The target is a DUF305 domain-containing protein from Hyphomicrobiales: MKKIIAALCISCASIGYSAAQNVNQNIVDKAQGAASAVSQTLSASSTALDKVNESMMKNMSVKMSGNADVDFIKMMLAHHKGAVDMAEVELQYGKDPEARKLAETIISAQQKEITEMQDWLKKHDSQ
The starting design is an antibody Fv, with each chain numbered sequentially from its first residue: VH: EVQLVESGGGLVQPGGSLRLSCAASGFTFGNYGMHWVRQAPGKGLEWVAYINTESGLTYYADSVKGRFTISADTSKNTAYLQMNSLRAEDTAVYYCARAKDNVHLLVMDYWGQGTLVTVSS VL: DIQMTQSPSSLSASVGDRVTITCRASQSISDYLAWYQQKPGKAPKLLIYSASTLQSGVPSRFSGSRSGTDFTLTISSLQPEDFATYYCQQHFITPATFGQGTKVEIK

Predicted starting complex, target first:
């Protein structure tokens, strides 16, 4: 923090240096405390979002068939399920009304597309 | 008709384990989240855990984190609650309940009749 | 965690009375509040969710309302089968939390 350096101790450079180090350590201690508190809150929702991301990445790792339509639908299905799962995490932890409304909209819209993609796969896998 | 039937309750000593089952019928199990809620004798309701039965995402009350595990087997239409390191304060009737839909995750529209867990020396 | 405070803890009323139960959230929960009815020895039954939406199959004498963080369950004309304990529950964020309950006794 460069603003601490502006505290006024040229003639007391060793005292000012020692005081600046003490203030810097207090700032680091407060930042570490705040980061720990934020990390605990974000750890619950961040842990859930990390699990969703890991699952989505695994499910999107489809073996390419060489058929663009099939490959697209399989990959997009995995993507949409991940998006719906992310929106669920928002509805479990999120407090912002606008973000929650977006999550509800995402669930409703993408669940329709998930159903359509699943039906498309049933028709084309049976052939 | 939607039905939820809990089983697996009983008497257990502190530090012991029990596994509860919730057998579901009358709906497509994988389309709904499932809850466990408990009620100590003569007390109110306390939420315990939730699972999204399709994705496997789970959420727990702080009082049970690290000791209880919720799971689901869609092939058996059954949710489970594995309870380890049981304590006297875990003594309750345990209900399973269905989440109403995919945007009302914490609204519980159908409940089982409960199974009693008693943790006592 | 969001604390839900119900009042009264119990009340007695006659058949035909208008009964009002209140529930206060410790912070804003928007309209994300449900009401459950529980009869002795039975599981809870969902009455209302989203503060005022009546669950299918629930009699229309039950209604819910919100003013800020204060929520009200009203039974417009108490019936003998309404003898029960009533719980509010926020369904805004995990963990879901319940009020301590209100026991309604028929005189």
């Amino acid at each position: 923090m460069k603003k601490i350096i502006a505290a006024l101790c040229i003639s007391c450079a060793s005292i000012g240096y020692s005081a600046a180090q003490n203030v810097n350590q207090n700032i680091v201690d407060k930042a570490q405390g705040a980061a720990s508190a934020v990390s605990q809150t974000l750890s619950a929702s961040s842990t859930a979002l990390d699990k969703v991301n890991e699952s989505m990445m695994k499910n999107m790792s489809v073996k390419m068939s060489g058929n663009a339509d099939v490959d697209f639908i399989k990959m997009m299905l995995a993507h949409h399920k991940g998006a719906v799962d992310m929106a669920e995490v928002e509805l479990q932890y999120g407090k912002d009304p606008e973000a929650r409304k977006l999550a509800e909209t995402i669930i409703s819209a993408q669940q329709k597309e998930i159903t359509e993609m699943q039906d498309w796969l049933k028709k084309h896998d049976s052939q | 008709e939607v039905q939820l039937v809990e089983s697996g309750g009983g008497l257990v000593q502190p530090g012991g384990s029990l596994r509860l089952s919730c057998a579901a019928s009358g709906f497509t199990f994988g389309n709904y989240g499932m809850h466990w809620v408990r009620q100590a004798p003569g007390k109110g309701l306390e939420w315990v855990a939730y699972i999204n039965t399709e994705s496997g995402l789970t959420y727990y009350a702080d009082s049970v984190k690290g000791r209880f595990t919720i799971s689901a087997d869609t092939s058996k239409n059954t949710a489970y609650l594995q309870m380890n390191s049981l304590r006297a304060e875990d003594t309750a009737v345990y209900y399973c309940a269905r989440a109403k839909d995919n945007v009302h995750l914490l609204v519980m529209d159908y409940w089982g009749q409960g199974t009693l867990v008693t943790v006592s020396s | 965690d969001i604390q839900m405070t119900q009042s009264p803890s119990s009340l007695s009323a006659s058949v035909g009375d208008r009964v009002t139960i209140t529930c206060r959230a410790s912070q804003s929960i928007s309209d994300y509040l449900a009401w459950y009815q529980q009869k002795p020895g039975k599981a809870p039954k969902l009455l209302i969710y989203s503060a005022s939406t009546l669950q299918s199959g629930v009699p229309s004498r039950f209604s819910g309302s919100r003013s800020g963080t204060d929520f009200t369950l009203t039974i417009s004309s108490l019936q003998p089968e309404d003898f029960a304990t009533y719980y509010c529950q926020q369904h805004f964020i995990t963990p879901a939390t319940f009020g301590q309950g209100t026991k309604v006794e028929i005189k």
Everything below, from the structures and contacts to the verdict on each mutant, is a model's prediction and not a laboratory result.

The first mutant carried three substitutions in CDR-L3, light H91Q/F92E/I93N. In the parent, light F92 packed against the target's K95 and R100 and made a backbone H-bond to R100. Light I93 packed against Q92, Y93 and K95, while light H91 only grazed R100. Predicted affinity fell sharply, so the parent stayed. The model could not place the mutant reliably, which leaves no new contacts to read. A likely reason is that two greasy side chains gave way to polar ones where the loop had been packing, though the three changes can't be separated.

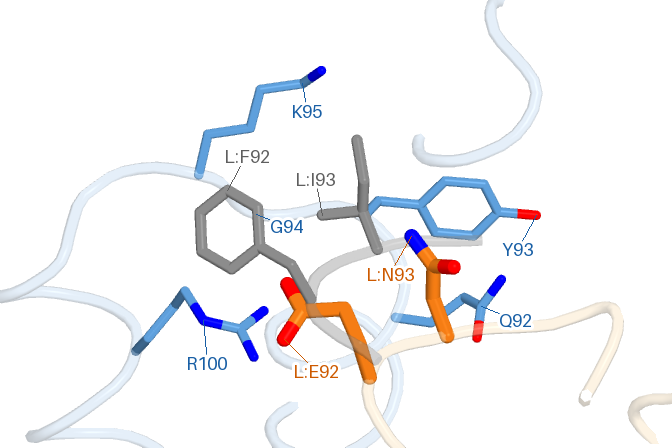
Light F92E and I93N in close-up, with the old side chains in gray, the new ones in orange and the target's Q92, Y93, G94, K95 and R100 in blue. Dashes in these pictures mark polar contacts in a single prediction; the text follows the consensus of the predictions, so the two can differ.

Next came heavy E54N/N102K/L105Q. Heavy E54, in CDR-H2, formed a salt bridge with the target's K81. In CDR-H3, heavy N102 packed against I107, and heavy L105 against E88 and Q92. This combination is predicted to improve binding, by a plain margin, and it became the new parent. Heavy N54 now made an H-bond to D85, heavy K102 lay against V84 and Q111, and heavy Q105 made an H-bond to E88. Heavy N52 also gained an H-bond to D85. The probable logic is charge: this face of the target carries the acids D85 and E88, so losing a carboxylate and adding a lysine should suit it, even at the cost of the K81 salt bridge.

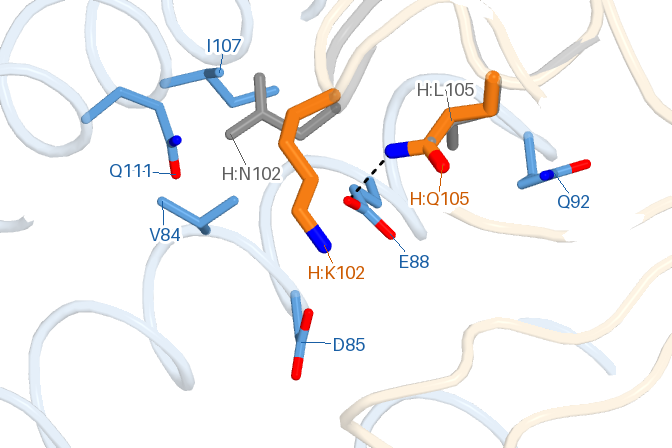
Heavy N102K and L105Q, with the old binder laid onto the new pose, beside the target's V84, D85, E88, Q92, I107 and Q111.

The third mutant returned to the light chain with Q27Y/I93T/T94P. Light Q27, in CDR-L1, had an H-bond to the target's K95. Light I93 packed against Q92 and Y93, and light T94 paired with Q92 backbone to backbone while also packing against Q92 and Y93. The calculation disfavored the mutant by a large margin, and the parent was kept. Light Y27 had only a marginal contact with K95, light T93 made an H-bond to the backbone of Q92, and light P94 kept some packing on Q92 but not the backbone pairing. Unchanged light F92 also lost K95 and its H-bond to R100. Proline has no backbone NH to offer, which may have contributed, but the bundle hides each share.

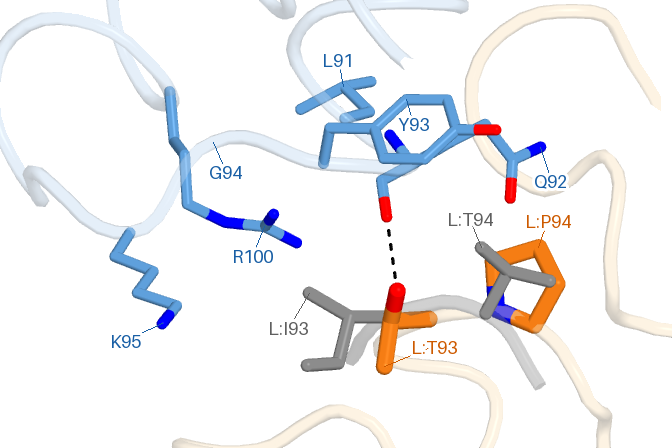
Light I93T and T94P in close-up, with the target's L91, Q92, Y93, G94, K95 and R100.

Then CDR-H2 was altered with heavy N52T/L57D/Y59P. Heavy N52 made H-bonds to the target's D85 and E88, heavy L57 packed against A48, K51 and V52, and heavy Y59 against Q92 and Y93. The mutant is predicted to impair binding severely, so the parent carried on. No dependable placement came out of the model. One plausible cause is the aspartate, a charge put where leucine had packed partly on nonpolar residues, but losing the tyrosine ring could matter just as much.

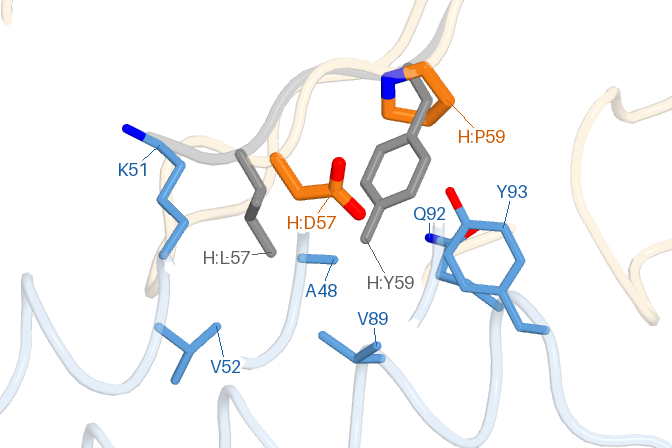
Heavy L57D and Y59P, with the mutant laid onto the earlier design's pose, near the target's A48, K51, V52, V89, Q92 and Y93.

Another mutant combined heavy K102L/V107A with light I93V. Heavy K102 packed against the target's V84 and Q111, light I93 against Q92 and Y93, and heavy V107, also in CDR-H3, had no steady target contact. Predicted affinity decreased by a large amount, and the parent was retained. Again the model gave no trustworthy pose. Losing the lysine's positive charge close to D85 and E88 is a reasonable suspect, but no more than that, since the three substitutions were never split.

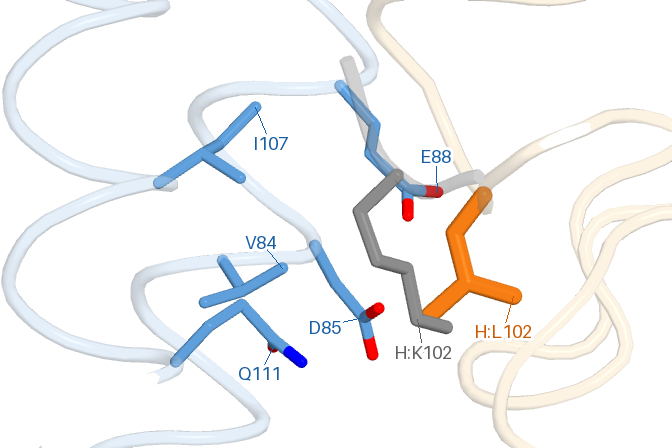
Heavy K102L, with the mutant laid onto the earlier design's pose, near the target's V84, D85, E88, I107 and Q111.

Heavy S55N/Y59G/K102R followed. Heavy S55 packed against the target's D85, heavy Y59 against Q92 and Y93, and heavy K102 against V84 and Q111. The mutant is predicted to be harmful, though less drastically than the one before, and the parent held. Heavy R102 gained a salt bridge with E88 and an H-bond to Q111, and heavy N55 an H-bond to D85. Against that, heavy N52 and N54 both lost their H-bonds to D85, and heavy G59 had almost nothing left to touch Q92 with. The missing tyrosine side chain probably cost more than the new polar contacts returned.

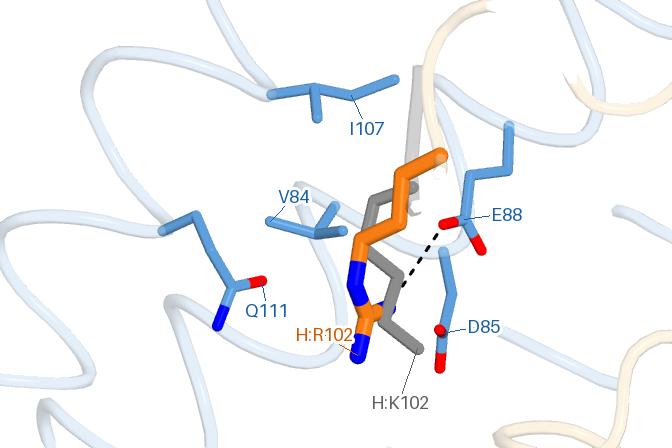
Heavy K102R in close-up, with the target's V84, D85, E88, I107 and Q111.

A single substitution, heavy Y59E, tested that CDR-H2 position alone. The tyrosine packed against the target's Q92 and Y93. Predicted affinity dropped steeply, and the parent remained in place. Heavy E59 still packed against Y93 and even made an H-bond to it, but contact with Q92 was gone, as was light Q27's H-bond to K95. Because nothing else changed, the penalty belongs to this substitution. Most likely a charged, non-aromatic side chain is a poor replacement for the ring here.

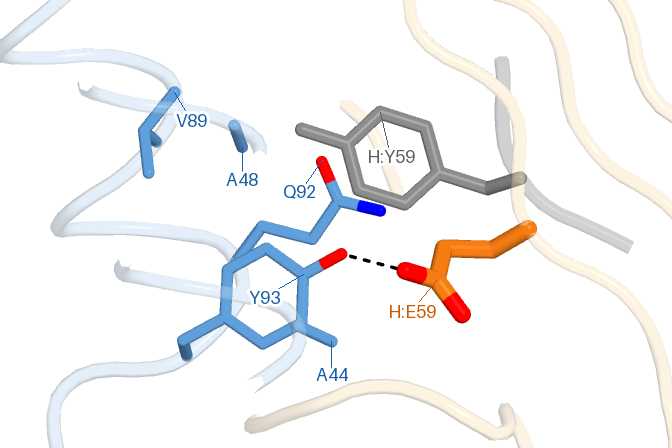
Heavy Y59E in close-up, with the target's A44, A48, V89, Q92 and Y93.

Heavy V103A was also made by itself. Heavy V103 sits in CDR-H3 and packed against the target's E104 and I107. The calculation disfavored the alanine by a plain margin, and the parent was not replaced. Heavy A103 still reached I107 but no longer packed against E104. The smaller side chain presumably fills less of the space.

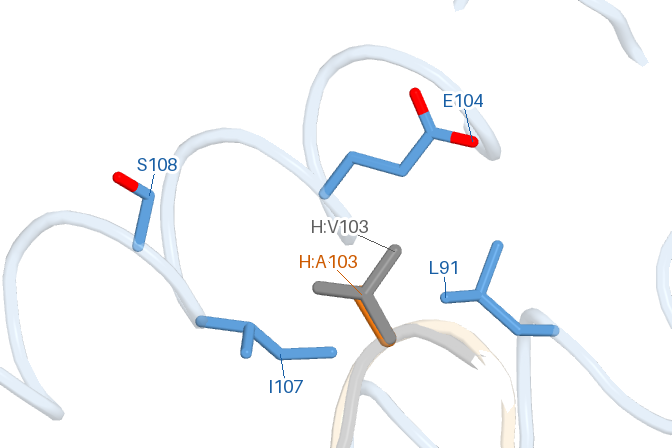
Heavy V103A in close-up, with the target's L91, E104, I107 and S108.

Three more CDR-H3 substitutions came together as heavy K100L/V103F/Q105P. Heavy K100 had no steady target contact, heavy V103 packed against the target's E104 and I107, and heavy Q105 packed against E88 with an H-bond to it. Predicted affinity rose by a plain margin, and this mutant became the parent. Heavy F103 kept E104 and I107 and added S108. Heavy P105 gave up the H-bond but now packed against E88, L91 and Q92. Larger nonpolar contact is the likely benefit, in keeping with the alanine result at 103. Heavy L100 still touched nothing steadily.

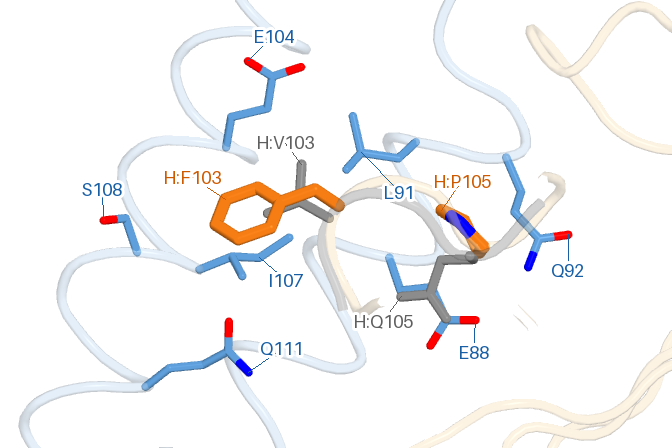
Heavy V103F and Q105P in close-up, with the target's E88, L91, Q92, E104, I107, S108 and Q111.

The mutant after that joined heavy N52G/Y59F with light Y32H. Heavy N52 made H-bonds to the target's D85 and E88, heavy Y59 packed against A48, Q92 and Y93, and light Y32, in CDR-L1, packed against R100 with H-bonds to R100 and E104. The mutant is predicted to impair binding, by a plain margin, so the parent stood. Heavy F59 kept all three of its contacts. Heavy G52 and light H32 were each left with only a faint touch, on E88 and R100. The lost polar contacts at those two positions are therefore the likelier cause.

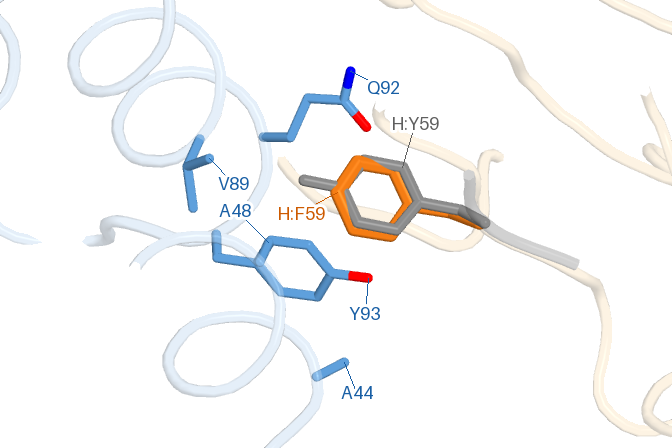
Heavy Y59F in close-up, with the target's A44, A48, V89, Q92 and Y93.

Heavy Y59Q/L106E was then paired with light H91A. Heavy Y59 packed against the target's A48, Q92 and Y93, heavy L106 in CDR-H3 against Q92, and light H91 had no steady contact. Predicted affinity fell a long way, and the parent was kept. The model offered no reliable pose. Loss of the aromatic ring at 59 fits the earlier single mutant, but the new acid at 106 may share the blame.

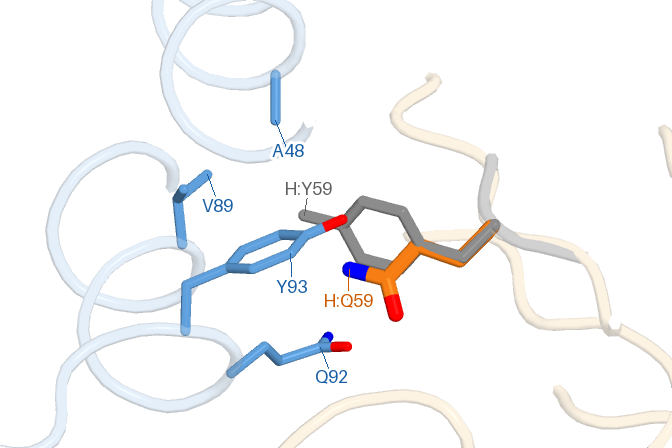
Heavy Y59Q, with the mutant laid onto the earlier design's pose, near the target's A48, V89, Q92 and Y93.

The following mutant was heavy S55R with light Y32T/H91Y. Heavy S55 packed against the target's D85, light Y32 packed against R100 with H-bonds to R100 and E104, and light H91 touched nothing steadily. It is predicted to be very harmful, and the parent was unchanged. With no dependable pose, the contacts explain little. Losing the tyrosine ring at light 32 is one candidate, and the bulky arginine is another.

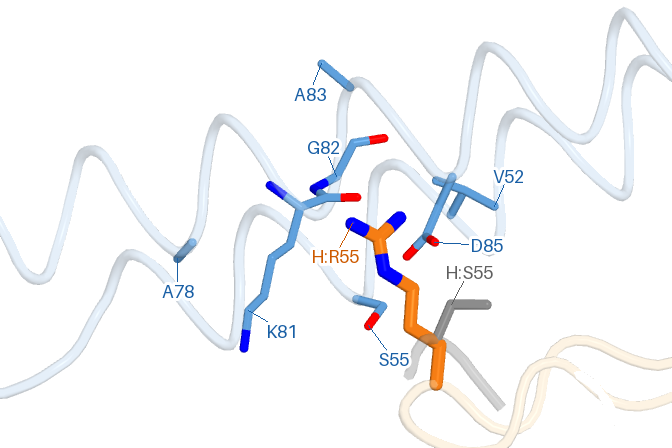
Heavy S55R, with the mutant laid onto the earlier design's pose, near the target's V52, S55, A78, K81, G82, A83 and D85.

Heavy N54R/L106F with light F92Q came next. Heavy N54 packed against the target's K81 and made an H-bond to D85, heavy L106 packed against Q92, and light F92 packed against K95 and R100 with a backbone H-bond to R100. The calculation disfavored the mutant strongly, and the parent survived. Heavy R54 formed a salt bridge with D85 and an H-bond to the backbone of K81, and heavy F106 still packed against Q92. Light Q92, however, lost both K95 and R100. That loss probably outweighed the new salt bridge.

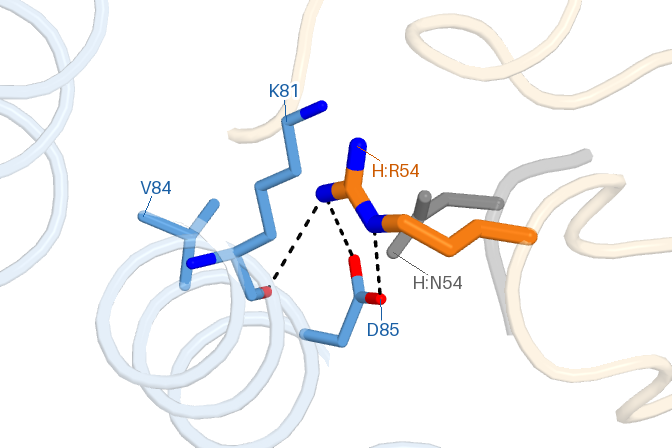
Heavy N54R in close-up, with the target's K81, V84 and D85.

Heavy N31D was a lone substitution in CDR-H1, at a residue with no steady target contact. It is predicted to be helpful, by a plain margin, and it became the parent. Heavy D31 did not touch the target either. The one gain was heavy N52 packing against E88, and the contacts don't really explain the result.

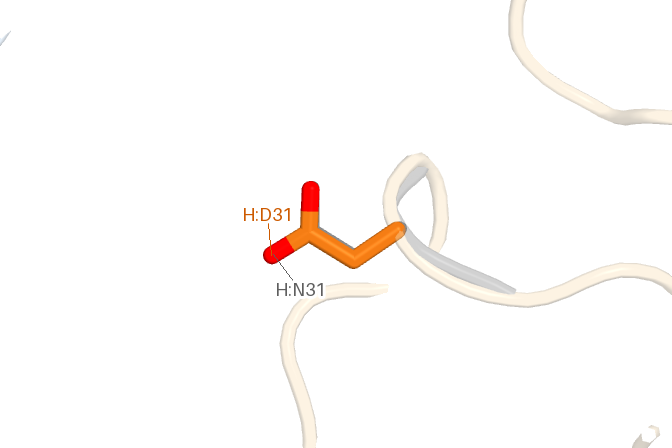
Heavy N31D in close-up, with no target residue near enough to be drawn.

That mutant is the overall best, and its predicted improvement over the starting design is large: VH: EVQLVESGGGLVQPGGSLRLSCAASGFTFGDYGMHWVRQAPGKGLEWVAYINTNSGLTYYADSVKGRFTISADTSKNTAYLQMNSLRAEDTAVYYCARALDKFHPLVMDYWGQGTLVTVSS VL: DIQMTQSPSSLSASVGDRVTITCRASQSISDYLAWYQQKPGKAPKLLIYSASTLQSGVPSRFSGSRSGTDFTLTISSLQPEDFATYYCQQHFITPATFGQGTKVEIK

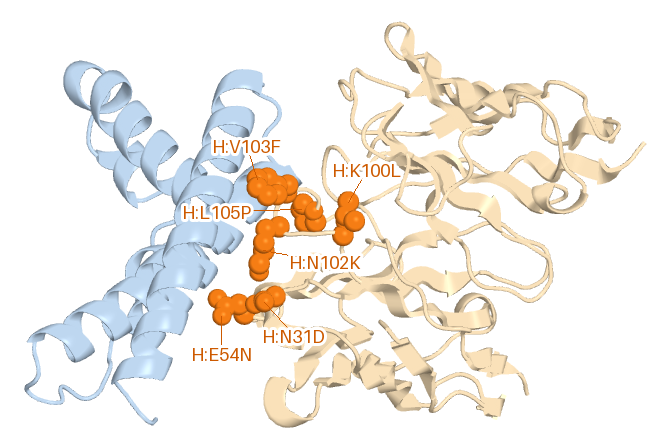
The whole final complex, with the target in pale blue, the binder in pale orange and the side chains that differ from the start as orange spheres.

So what does this target want? The predictions favor a binder that reads two features of its helices, an acidic patch at D85 and E88 and a more mixed surface around Q92 and Y93. Facing the acids, heavy N52 and N54 work as neutral, H-bonding side chains, and lysine at heavy 102 came in with a favorable set. Extra positive charge isn't automatically better, since arginine at 54, 55 or 102 only ever appeared in losing combinations.

Heavy 59 wants an aromatic ring. Glutamate failed there alone, glycine, proline and glutamine failed in company, and phenylalanine at least kept the contacts. Heavy 103 wants nonpolar bulk: alanine alone was worse, and phenylalanine arrived with a gain. Proline at heavy 105 suits the same packing, though it was never tested apart. Keep leucine at heavy 57 and 106, where acids appeared only in failed sets.

On the light chain, the predictions favor keeping Y32 and F92 against R100, I93 against Q92 and Y93, and T94 for its backbone pairing with Q92. Every mutant that altered these lost, always alongside other changes, so the case for each is suggestive, not proven. Above all, avoid trading packed nonpolar or aromatic side chains for small, polar or acidic ones, and don't count on one new salt bridge to pay for lost packing.